Scientist: The binder covers a surface where helices and loops meet, with oily and aromatic side chains beside a cluster of acidic ones. It belongs to a (2Fe-2S)-binding protein from Campylobacterota, perhaps only one domain of it. All structures and binding effects we discuss are computed predictions; none is a measurement.
Target sequence: MTMEEIGKLKSDYIVCECYEVTFGDILEAIDNGCDTIEAIVHETLASYGCELCQSRMIDNNKDREVHLDEILEYAKEKEYV
Starting design, an antibody Fv with VH and VL chains: VH: EVQLVESGAEVKKPGSSVKVSCKASGGTFSYDVISWVRQAPGQGLEWMGGILFLWGSANYAQKFQGRVTITADRSTSTVYMELSGLRSEDTAVYYCARISPNQGGQGLYLWGRGTLVTVSS VL: QSVLTQPPSASGTPGQRVTISCSGSSSKIGNKPFYWYQQLPGTAPKLLIYRDNKRLSGVPDRFSGSKSGTSASLAISGLRSEDEADYYCATLLSGPLRWVFGGGTKLTVL

The two are predicted to dock like this:
């Protein structure tokens, strides 16, 4: 998914299905200081039990449309002045 | 069907510690989160903390930070909660509760029967 | 300083509809899902409603949940004597890991 497409996701879009972790949950964790995938997982349970949403490298078959690594990359770009 | 089996009731003196166990019966824990919730007599429910079972990462409510330790034993599918520096207000029933992946966001769905811990002088 | 505030008691007669309120203390609560638990005397809490308005399988449809802003409500229609119990709302502070409970409401069926 492109950075432009990620910017259009709704807050309630489910990124990680196992614990129903939403785009809004992930952005809130990042806004509160999570700047690594590991920190996001510990704060939200994103990818805990379902790893495919964690990264593009893990999701070889493209079973997910967007991943934590992409969302973190998106958030870092938008927070740059 | 998986059930949560807690350890038996305990009577403790002020200043001591208690360690309550919560074991999976009829299955095992995996990518579960096990939480501890207590209830003093005639009082409400109070979340104490929880643990990501496979990773061993525990999180605590601020009120209990420094007094509570939650640990996991993967070989026995058992979680332990240890509360130190016991006082009379720690007299309560201590519940474990389980959150499992792929449960549609049901939260704390499966609960143990509770363990009564009495702190008396 | 409860994050979630419930009335300490509620009452009704058989056949009536009663509601139990749960008020969040912060605007951040508006983005968080609400849960409702029933606790009969001497038993562990039982999940009734999850994520605002979804009934757990096996819960009668006379139990319903709703949310408006930072507040949630549990409604019980066709009140029965076996509904006499304590009721707790709960929500999440951070993902499905950190929980907070309301103070509970004792429901009496007259």
């Amino acid at each position: 998914m492109t950075m432009e497409e990620i910017g259009k996701l709704k807050s309630d879009y489910i990124v990680c299905e196992c614990y129903e972790v939403t785009f809004g949950d992930i952005l809130e964790a990042i806004d509160n200081g999570c700047d690594t995938i590991e920190a996001i997982v510990h704060e939200t349970l994103a990818s805990y039990g379902c790893e495919l949403c964690q990264s593009r490298m893990i999701d070889n078959n493209k079973d997910r449309e967007v991943h934590l690594d992409e969302i973190l990359e998106y958030a870092k770009e938008k927070e740059y002045v | 069907e998986v059930q949560l089996v807690e350890s038996g009731a305990e009577v403790k003196k002020p200043g001591s510690s208690v360690k309550v166990s919560c074991k999976a019966s009829g299955g095992t824990f995996s990518y579960d989160v096990i939480s501890w919730v207590r209830q003093a007599p005639g009082q409400g429910l109070e979340w104490m903390g929880g643990i990501l079972f496979l990773w061993g990462s525990a999180n605590y409510a601020q009120k209990f930070q420094g007094r509570v330790t939650i640990t996991a034993d993967r070989s026995t599918s058992t979680v332990y909660m240890e509360l130190s520096g016991l006082r009379s207000e720690d007299t309560a029933v201590y519940y474990c509760a389980r959150i499992s992946p792929n449960q549609g966001g049901q939260g704390l769905y499966l609960w143990g029967r509770g363990t009564l811990v009495t702190v008396s002088s | 300083q409860s994050v979630l505030t419930q009335p300490p008691s509620a009452s009704g007669t058989p056949g009536q509809r009663v509601t139990i309120s749960c008020s969040g203390s912060s605007s951040k609560i508006g983005n968080k899902p609400f849960y409702w638990y029933q606790q009969l005397p001497g038993t562990a809490p039982k999940l009734l409603i999850y994520r605002d308005n979804k009934r757990l399988s096996g819960v009668p449809d006379r139990f319903s949940g709703s949310k408006s802003g930072t507040s949630a409500s549990l409604a019980i229609s066709g009140l029965r004597s076996e509904d006499e119990a304590d009721y707790y709302c709960a929500t999440l502070l951070s993902g499905p890991l950190r929980w907070v409970f309301g103070g509970g409401t004792k429901l009496t069926v007259l």
What holds them together at the outset?

Colleague: Numbering runs sequentially along each chain. VH covers target Tyr19, Leu45 and Tyr48, mostly through oily side chains and backbone hydrogen bonds. VL adds charge: Lys32 pairs with target Glu28, and Arg51 with target Glu20. Each step edits the template, meaning the best design so far.

Scientist: First, isoleucine in place of VH Ser100, in CDR-H3. What does the serine do?

Colleague: It only grazes target Tyr19. With isoleucine, the design is less likely to bind, by the model, so the template stays. The new side chain has no reliably predicted position. Perhaps a bulky oily group is hard to fit here.

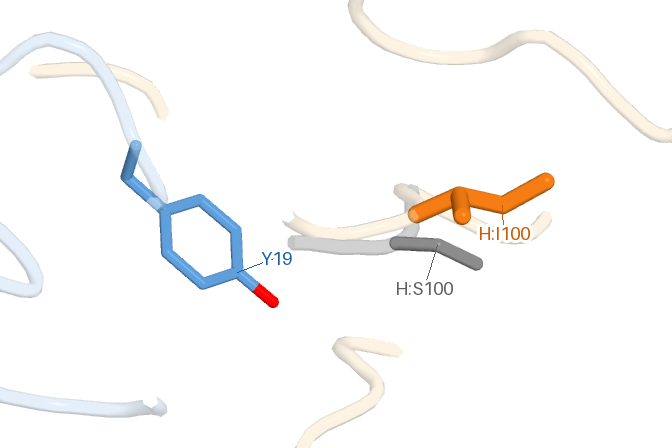
Close-up of isoleucine in place of VH Ser100, with the old side chain in gray, the new one in orange and target Tyr19 in blue. Here and below, any dashes link polar atoms that lie close in one sampled model; the discussion ignores those that don't recur across predictions.

Scientist: Next, a pair: methionine in place of VH Leu52, in CDR-H2, and asparagine in place of VL Lys28, in CDR-L1.

Colleague: Leu52 packs against target Leu45 and Tyr48, while Lys28 has no lasting contact with the target. Together the edits are predicted to improve binding, and both carry forward. Met52 rests on the same two residues, and Asn28 still touches nothing steadily. The contacts don't explain the gain, or say which edit brings it.

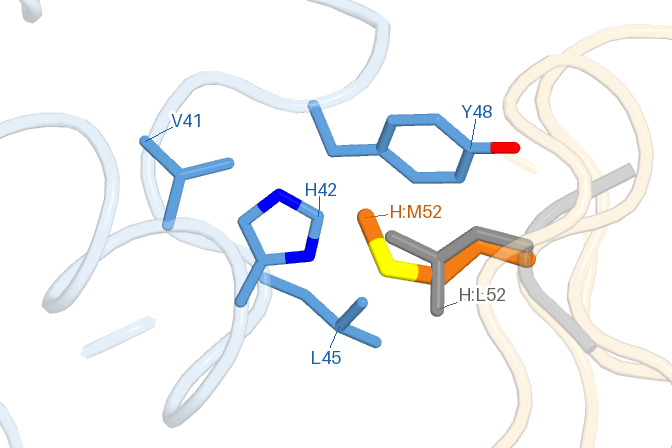
Close-up of methionine in place of VH Leu52, with target Val41, His42, Leu45 and Tyr48.

Scientist: What about leucine in place of VH Trp55, also in CDR-H2?

Colleague: The tryptophan lies against target Val41, His42 and Tyr48. The edit is expected neither to help nor to hurt, so the template keeps Trp55. Leu55 still reaches His42 and Tyr48 but loses Val41, and VH Met52 now also packs on His42. Probably a smaller oily side chain is enough for this patch.

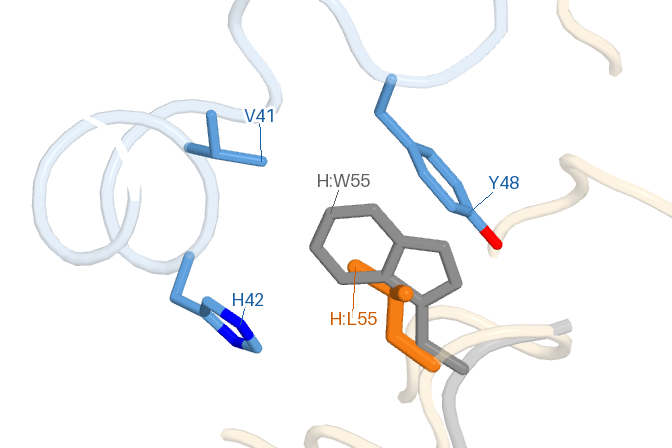
Close-up of leucine in place of VH Trp55, with target Val41, His42 and Tyr48.

Scientist: Now CDR-H1, with lysine in place of VH Tyr31.

Colleague: Tyr31 gives a backbone hydrogen bond to target Tyr19 and packs on Tyr48 and Gly49. The variant is predicted to bind about as well as the template, which is unchanged. Lys31 keeps all of that and adds a salt bridge with target Glu51, while VH Pro101 loses its packing on Cys18. The new charge pair may simply offset what is lost.

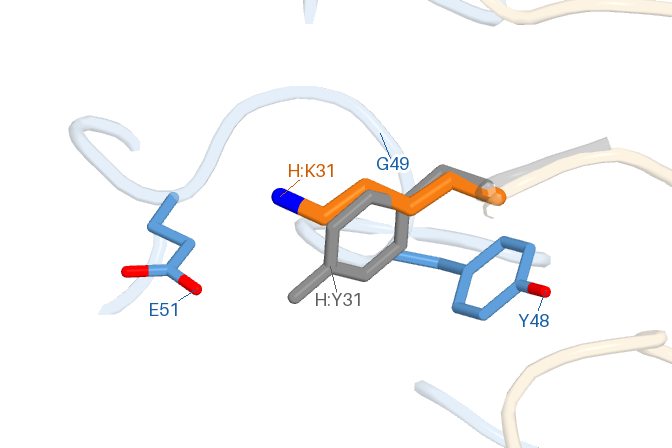
Close-up of lysine in place of VH Tyr31, with target Tyr48, Gly49 and Glu51.

Scientist: Back to CDR-H3: asparagine in place of VH Ser100, which in this template lightly touches target Cys18 and Tyr19.

Colleague: This one is predicted to bind worse, and the edit is dropped. Asn100 has only a faint contact with Tyr19. Such a small change in contacts doesn't account for the result.

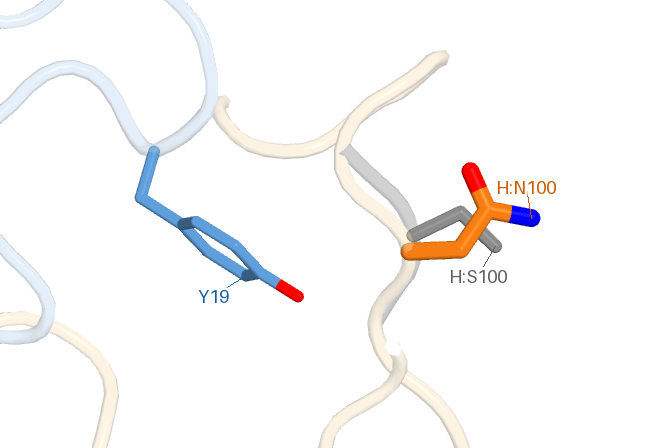
Close-up of asparagine in place of VH Ser100, with target Tyr19.

Scientist: Then proline in place of VH Ser100, together with phenylalanine in place of VL Leu97, in CDR-L3. The serine's touch is still light, and Leu97 packs on target Leu45.

Colleague: The pair is expected to hurt, so neither edit is kept. Phe97 still packs on Leu45 and Pro100 just brushes Tyr19, but neighboring VH Pro101 no longer packs on Cys18. Proline's rigidity may disturb the loop, though the two edits can't be separated.

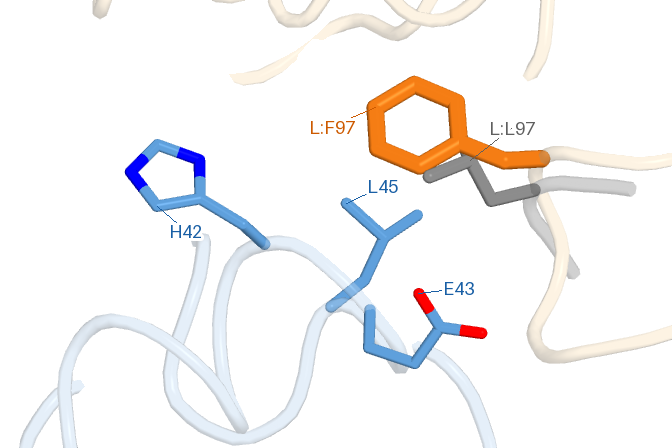
Close-up of phenylalanine in place of VL Leu97, with target His42, Glu43 and Leu45.

Scientist: Another pair: serine in place of VH Val33 and glycine in place of VH Asn102.

Colleague: Val33 packs on target Tyr19 and Leu45, and Asn102 shares a backbone-to-backbone hydrogen bond with Cys18. With both replaced, the design is much less likely to bind, by the model, and the template stands. Neither new residue is placed with confidence. Serine is more polar than valine and probably suits oily Leu45 less well, but glycine's share of the harm is unknown.

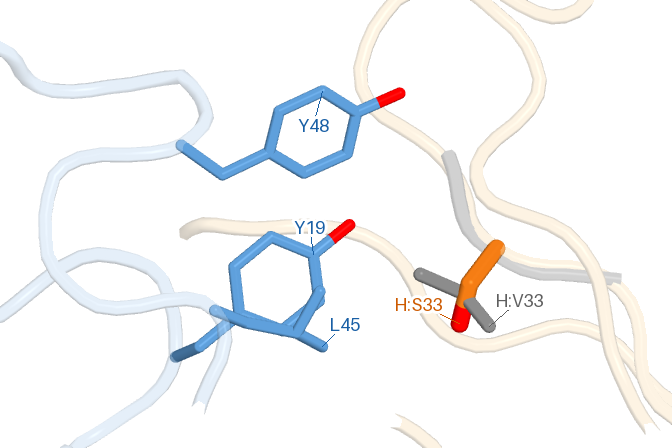
Close-up of serine in place of VH Val33, the variant laid onto the earlier design's pose, with target Tyr19, Leu45 and Tyr48.

Scientist: And methionine in place of VH Asp32 alongside isoleucine in place of VH Met52?

Colleague: Asp32 makes a backbone hydrogen bond to target Tyr48, and Met52 packs on Leu45 and Tyr48. The double edit is predicted to impair binding severely, so both residues stay as they were. No trustworthy placement emerges for either replacement. One possibility is that an oily side chain is a poor substitute for the charged one at 32, but the blame can't be divided.

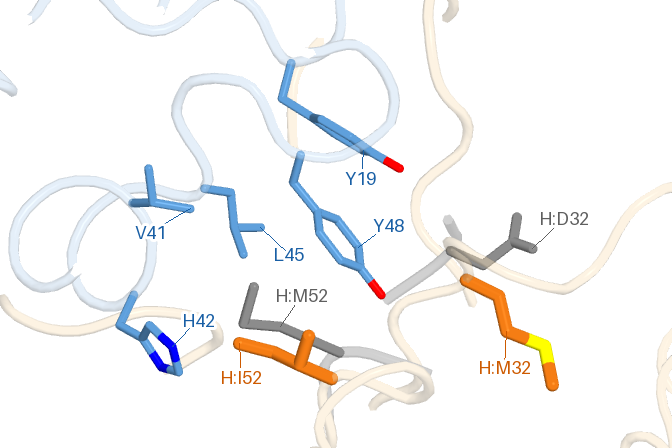
Close-up of isoleucine in place of VH Met52 and methionine in place of VH Asp32, with target Tyr19, Val41, His42, Leu45 and Tyr48.

Scientist: Next, one edit in each chain: methionine in place of VH Tyr31 and glycine in place of VL Lys32.

Colleague: Tyr31 has the contacts described earlier, and Lys32 forms salt bridges with target Asp25 and Glu28. Binding is predicted to be far worse, and the template doesn't change. The model can't settle either new residue. Glycine has no charge to offer the two acids, which is a likely part of the cause, but this step doesn't isolate it.

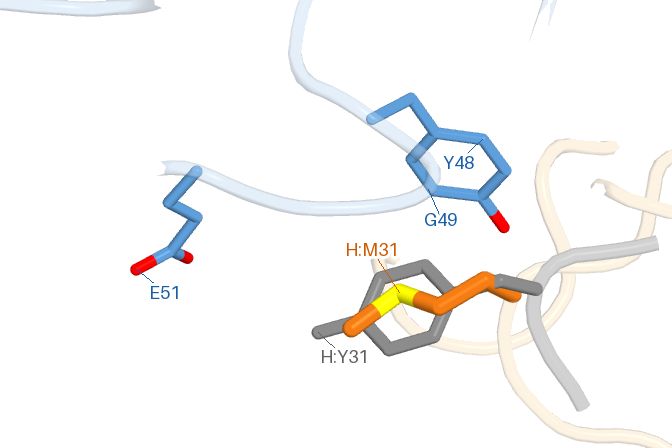
Close-up of methionine in place of VH Tyr31, with target Tyr48, Gly49 and Glu51.

Scientist: Consider glutamine in place of VL Trp99, in CDR-L3. Does that tryptophan meet the target?

Colleague: Not in any steady way. Yet the edit is predicted to improve binding greatly, and Gln99 joins the template. It doesn't touch the target either; the changes are elsewhere. VH Gln106 now hydrogen-bonds to the backbone of target Tyr19 and packs on it, and VH Asn102 packs on Cys18. In exchange, VH Val33 loses Tyr19, VL Ser94 its hydrogen bond to Glu43, and VL Pro96 its packing on Leu45. The effect looks indirect, perhaps because a smaller, polar side chain lets nearby loops settle differently.

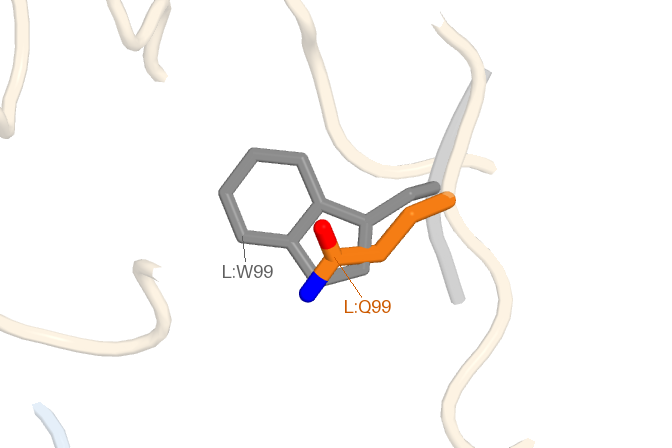
Close-up of glutamine in place of VL Trp99, where no target residue is close enough to be drawn.

Scientist: With that template, isoleucine in place of VH Ser100 can be asked about again. The serine still lightly touches target Cys18 and Tyr19.

Colleague: This time it is predicted to make no real difference, and serine remains. Ile100 has the same light contacts. The surrounding design seems to decide whether the bulk is tolerated, but it earns nothing here.

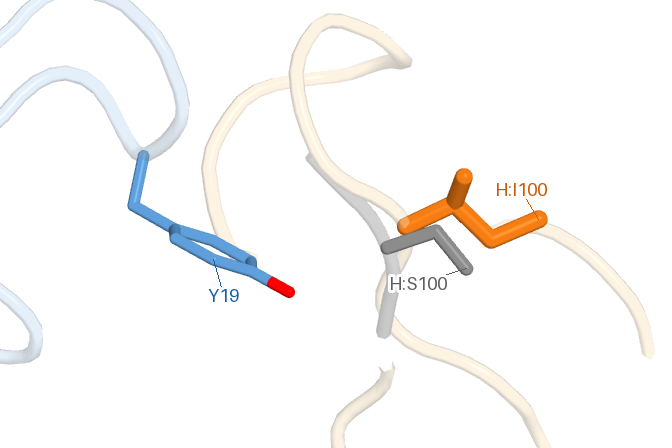
Close-up of isoleucine in place of VH Ser100 in the later template, with target Tyr19.

Scientist: Now leucine in place of VH Tyr31, with asparagine in place of VH Asp32. Their contacts are the familiar ones: Tyr19, Tyr48 and Gly49 for the tyrosine, the backbone bond to Tyr48 for the aspartate.

Colleague: Together they are expected to hurt, and the template keeps both originals. Leu31 has no steady contact. Asn32 retains the bond to Tyr48 and adds one to Tyr19, while VH Val33 gains Tyr48 and VH Met52 gains His42. But VH Ile99 loses its backbone bond to Tyr19, and VH Pro101 its packing on Cys18. Leucine lacks tyrosine's aromatic ring and polar group, which may matter, though the edits came as a pair.

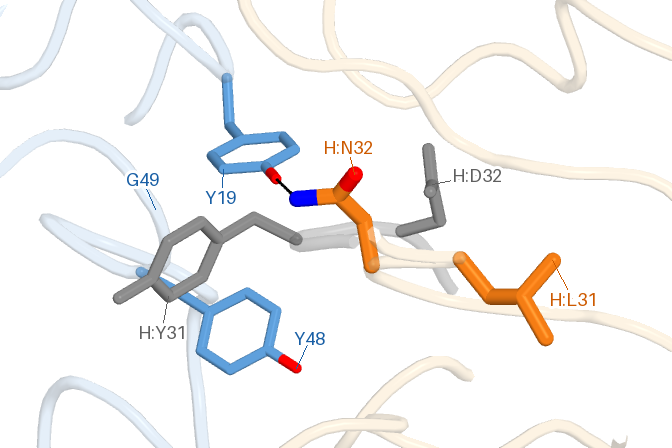
Close-up of asparagine in place of VH Asp32 and leucine in place of VH Tyr31, with target Tyr19, Tyr48 and Gly49.

Scientist: Alanine in place of VL Pro96, then. The proline packs on target Glu43.

Colleague: Alanine makes the design less likely to bind, by the model, so Pro96 stays. Ala96 gains a backbone-to-backbone hydrogen bond with Glu43 and packs on Thr44. Elsewhere, VH Ser57 loses its hydrogen bond to His42, and VH Gln106 loses both its bond to the Tyr19 backbone and its packing on Leu45. Alanine is smaller and less rigid, so the loop may shift at its neighbors' expense.

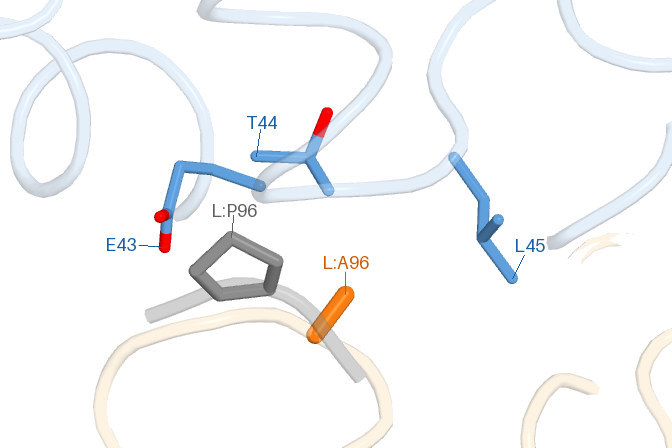
Close-up of alanine in place of VL Pro96, the old binder laid onto the new pose, with target Glu43, Thr44 and Leu45.

Scientist: And glycine in place of VL Lys32, by itself? The lysine pairs with target Asp25 and Glu28.

Colleague: Alone, it is predicted to impair binding, and the lysine is retained. Gly32 makes no steady contact. VL Arg51 picks up a salt bridge with Asp25, but apparently that doesn't make up for the lost positive charge.

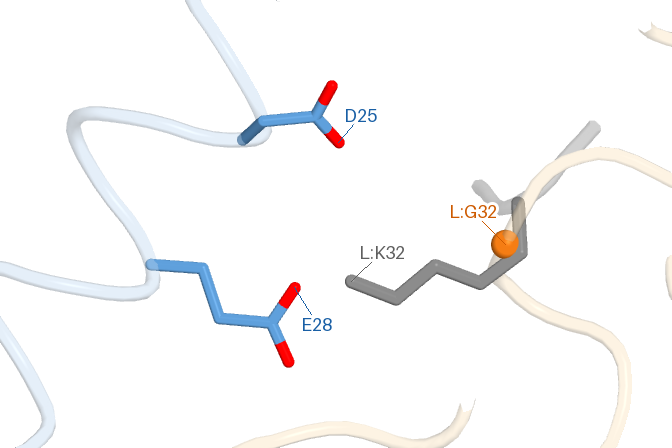
Close-up of glycine in place of VL Lys32, with target Asp25 and Glu28.

Scientist: What of methionine in place of VH Ile99, in CDR-H3?

Colleague: Ile99 makes a backbone hydrogen bond to target Tyr19 and packs on it. Methionine is predicted to bind better, and it enters the template. Met99 has the same contacts, so they don't explain the gain; all they show is that a flexible oily side chain fits.

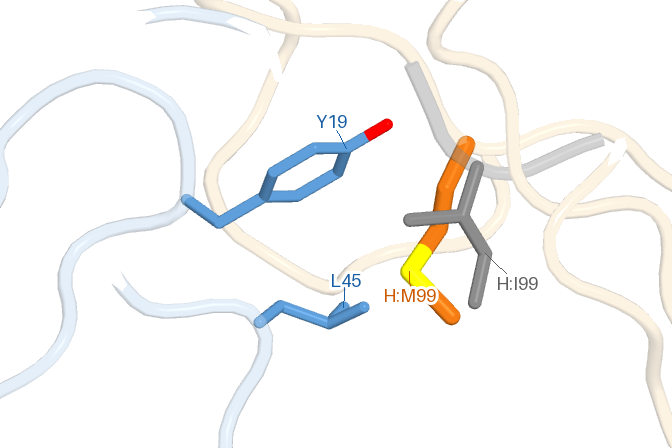
Close-up of methionine in place of VH Ile99, with target Tyr19 and Leu45.

Scientist: Where does that leave the template?

Colleague: It is the best design overall, and it is predicted to bind far better than the start. It carries four edits: VH Met52 and Met99, and VL Asn28 and Gln99.
Final design: VH: EVQLVESGAEVKKPGSSVKVSCKASGGTFSYDVISWVRQAPGQGLEWMGGIMFLWGSANYAQKFQGRVTITADRSTSTVYMELSGLRSEDTAVYYCARMSPNQGGQGLYLWGRGTLVTVSS VL: QSVLTQPPSASGTPGQRVTISCSGSSSNIGNKPFYWYQQLPGTAPKLLIYRDNKRLSGVPDRFSGSKSGTSASLAISGLRSEDEADYYCATLLSGPLRQVFGGGTKLTVL

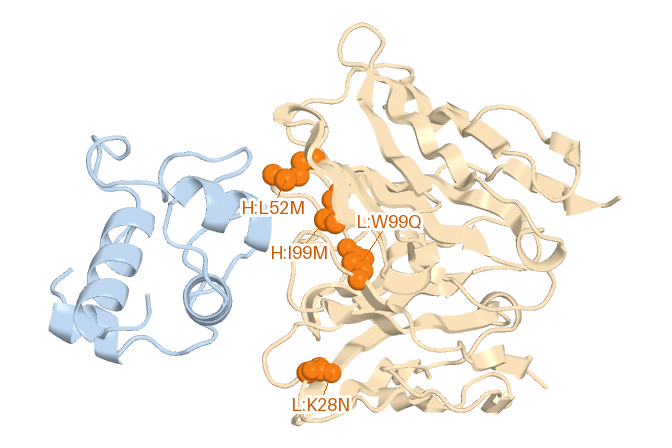
The whole final complex, with the target in pale blue, the binder in pale orange and the side chains that differ from the start as orange spheres.

Scientist: So what does this target want from a binder?

Colleague: The predictions favor an oily VH center. At 52, leucine and methionine both pack on target Leu45 and Tyr48; at 99, methionine is preferred to isoleucine against Tyr19; at 55, tryptophan or leucine serves. Valine at 33 looks worth keeping, though serine was tried only alongside another edit.

At VH 31, tyrosine and lysine do equally well. Leucine and methionine appear only in losing pairs, so caution there is reasonable but unproven. The same doubt covers changes to VH Asp32 and Asn102. VH Ser100 is best left alone, since no replacement helps.

On VL, position 32 wants a positive charge facing Asp25 and Glu28, and glycine alone is predicted to cost binding. Proline is favored over alanine at 96. At 99, avoid tryptophan and prefer glutamine: a residue that never touches the target can still matter greatly.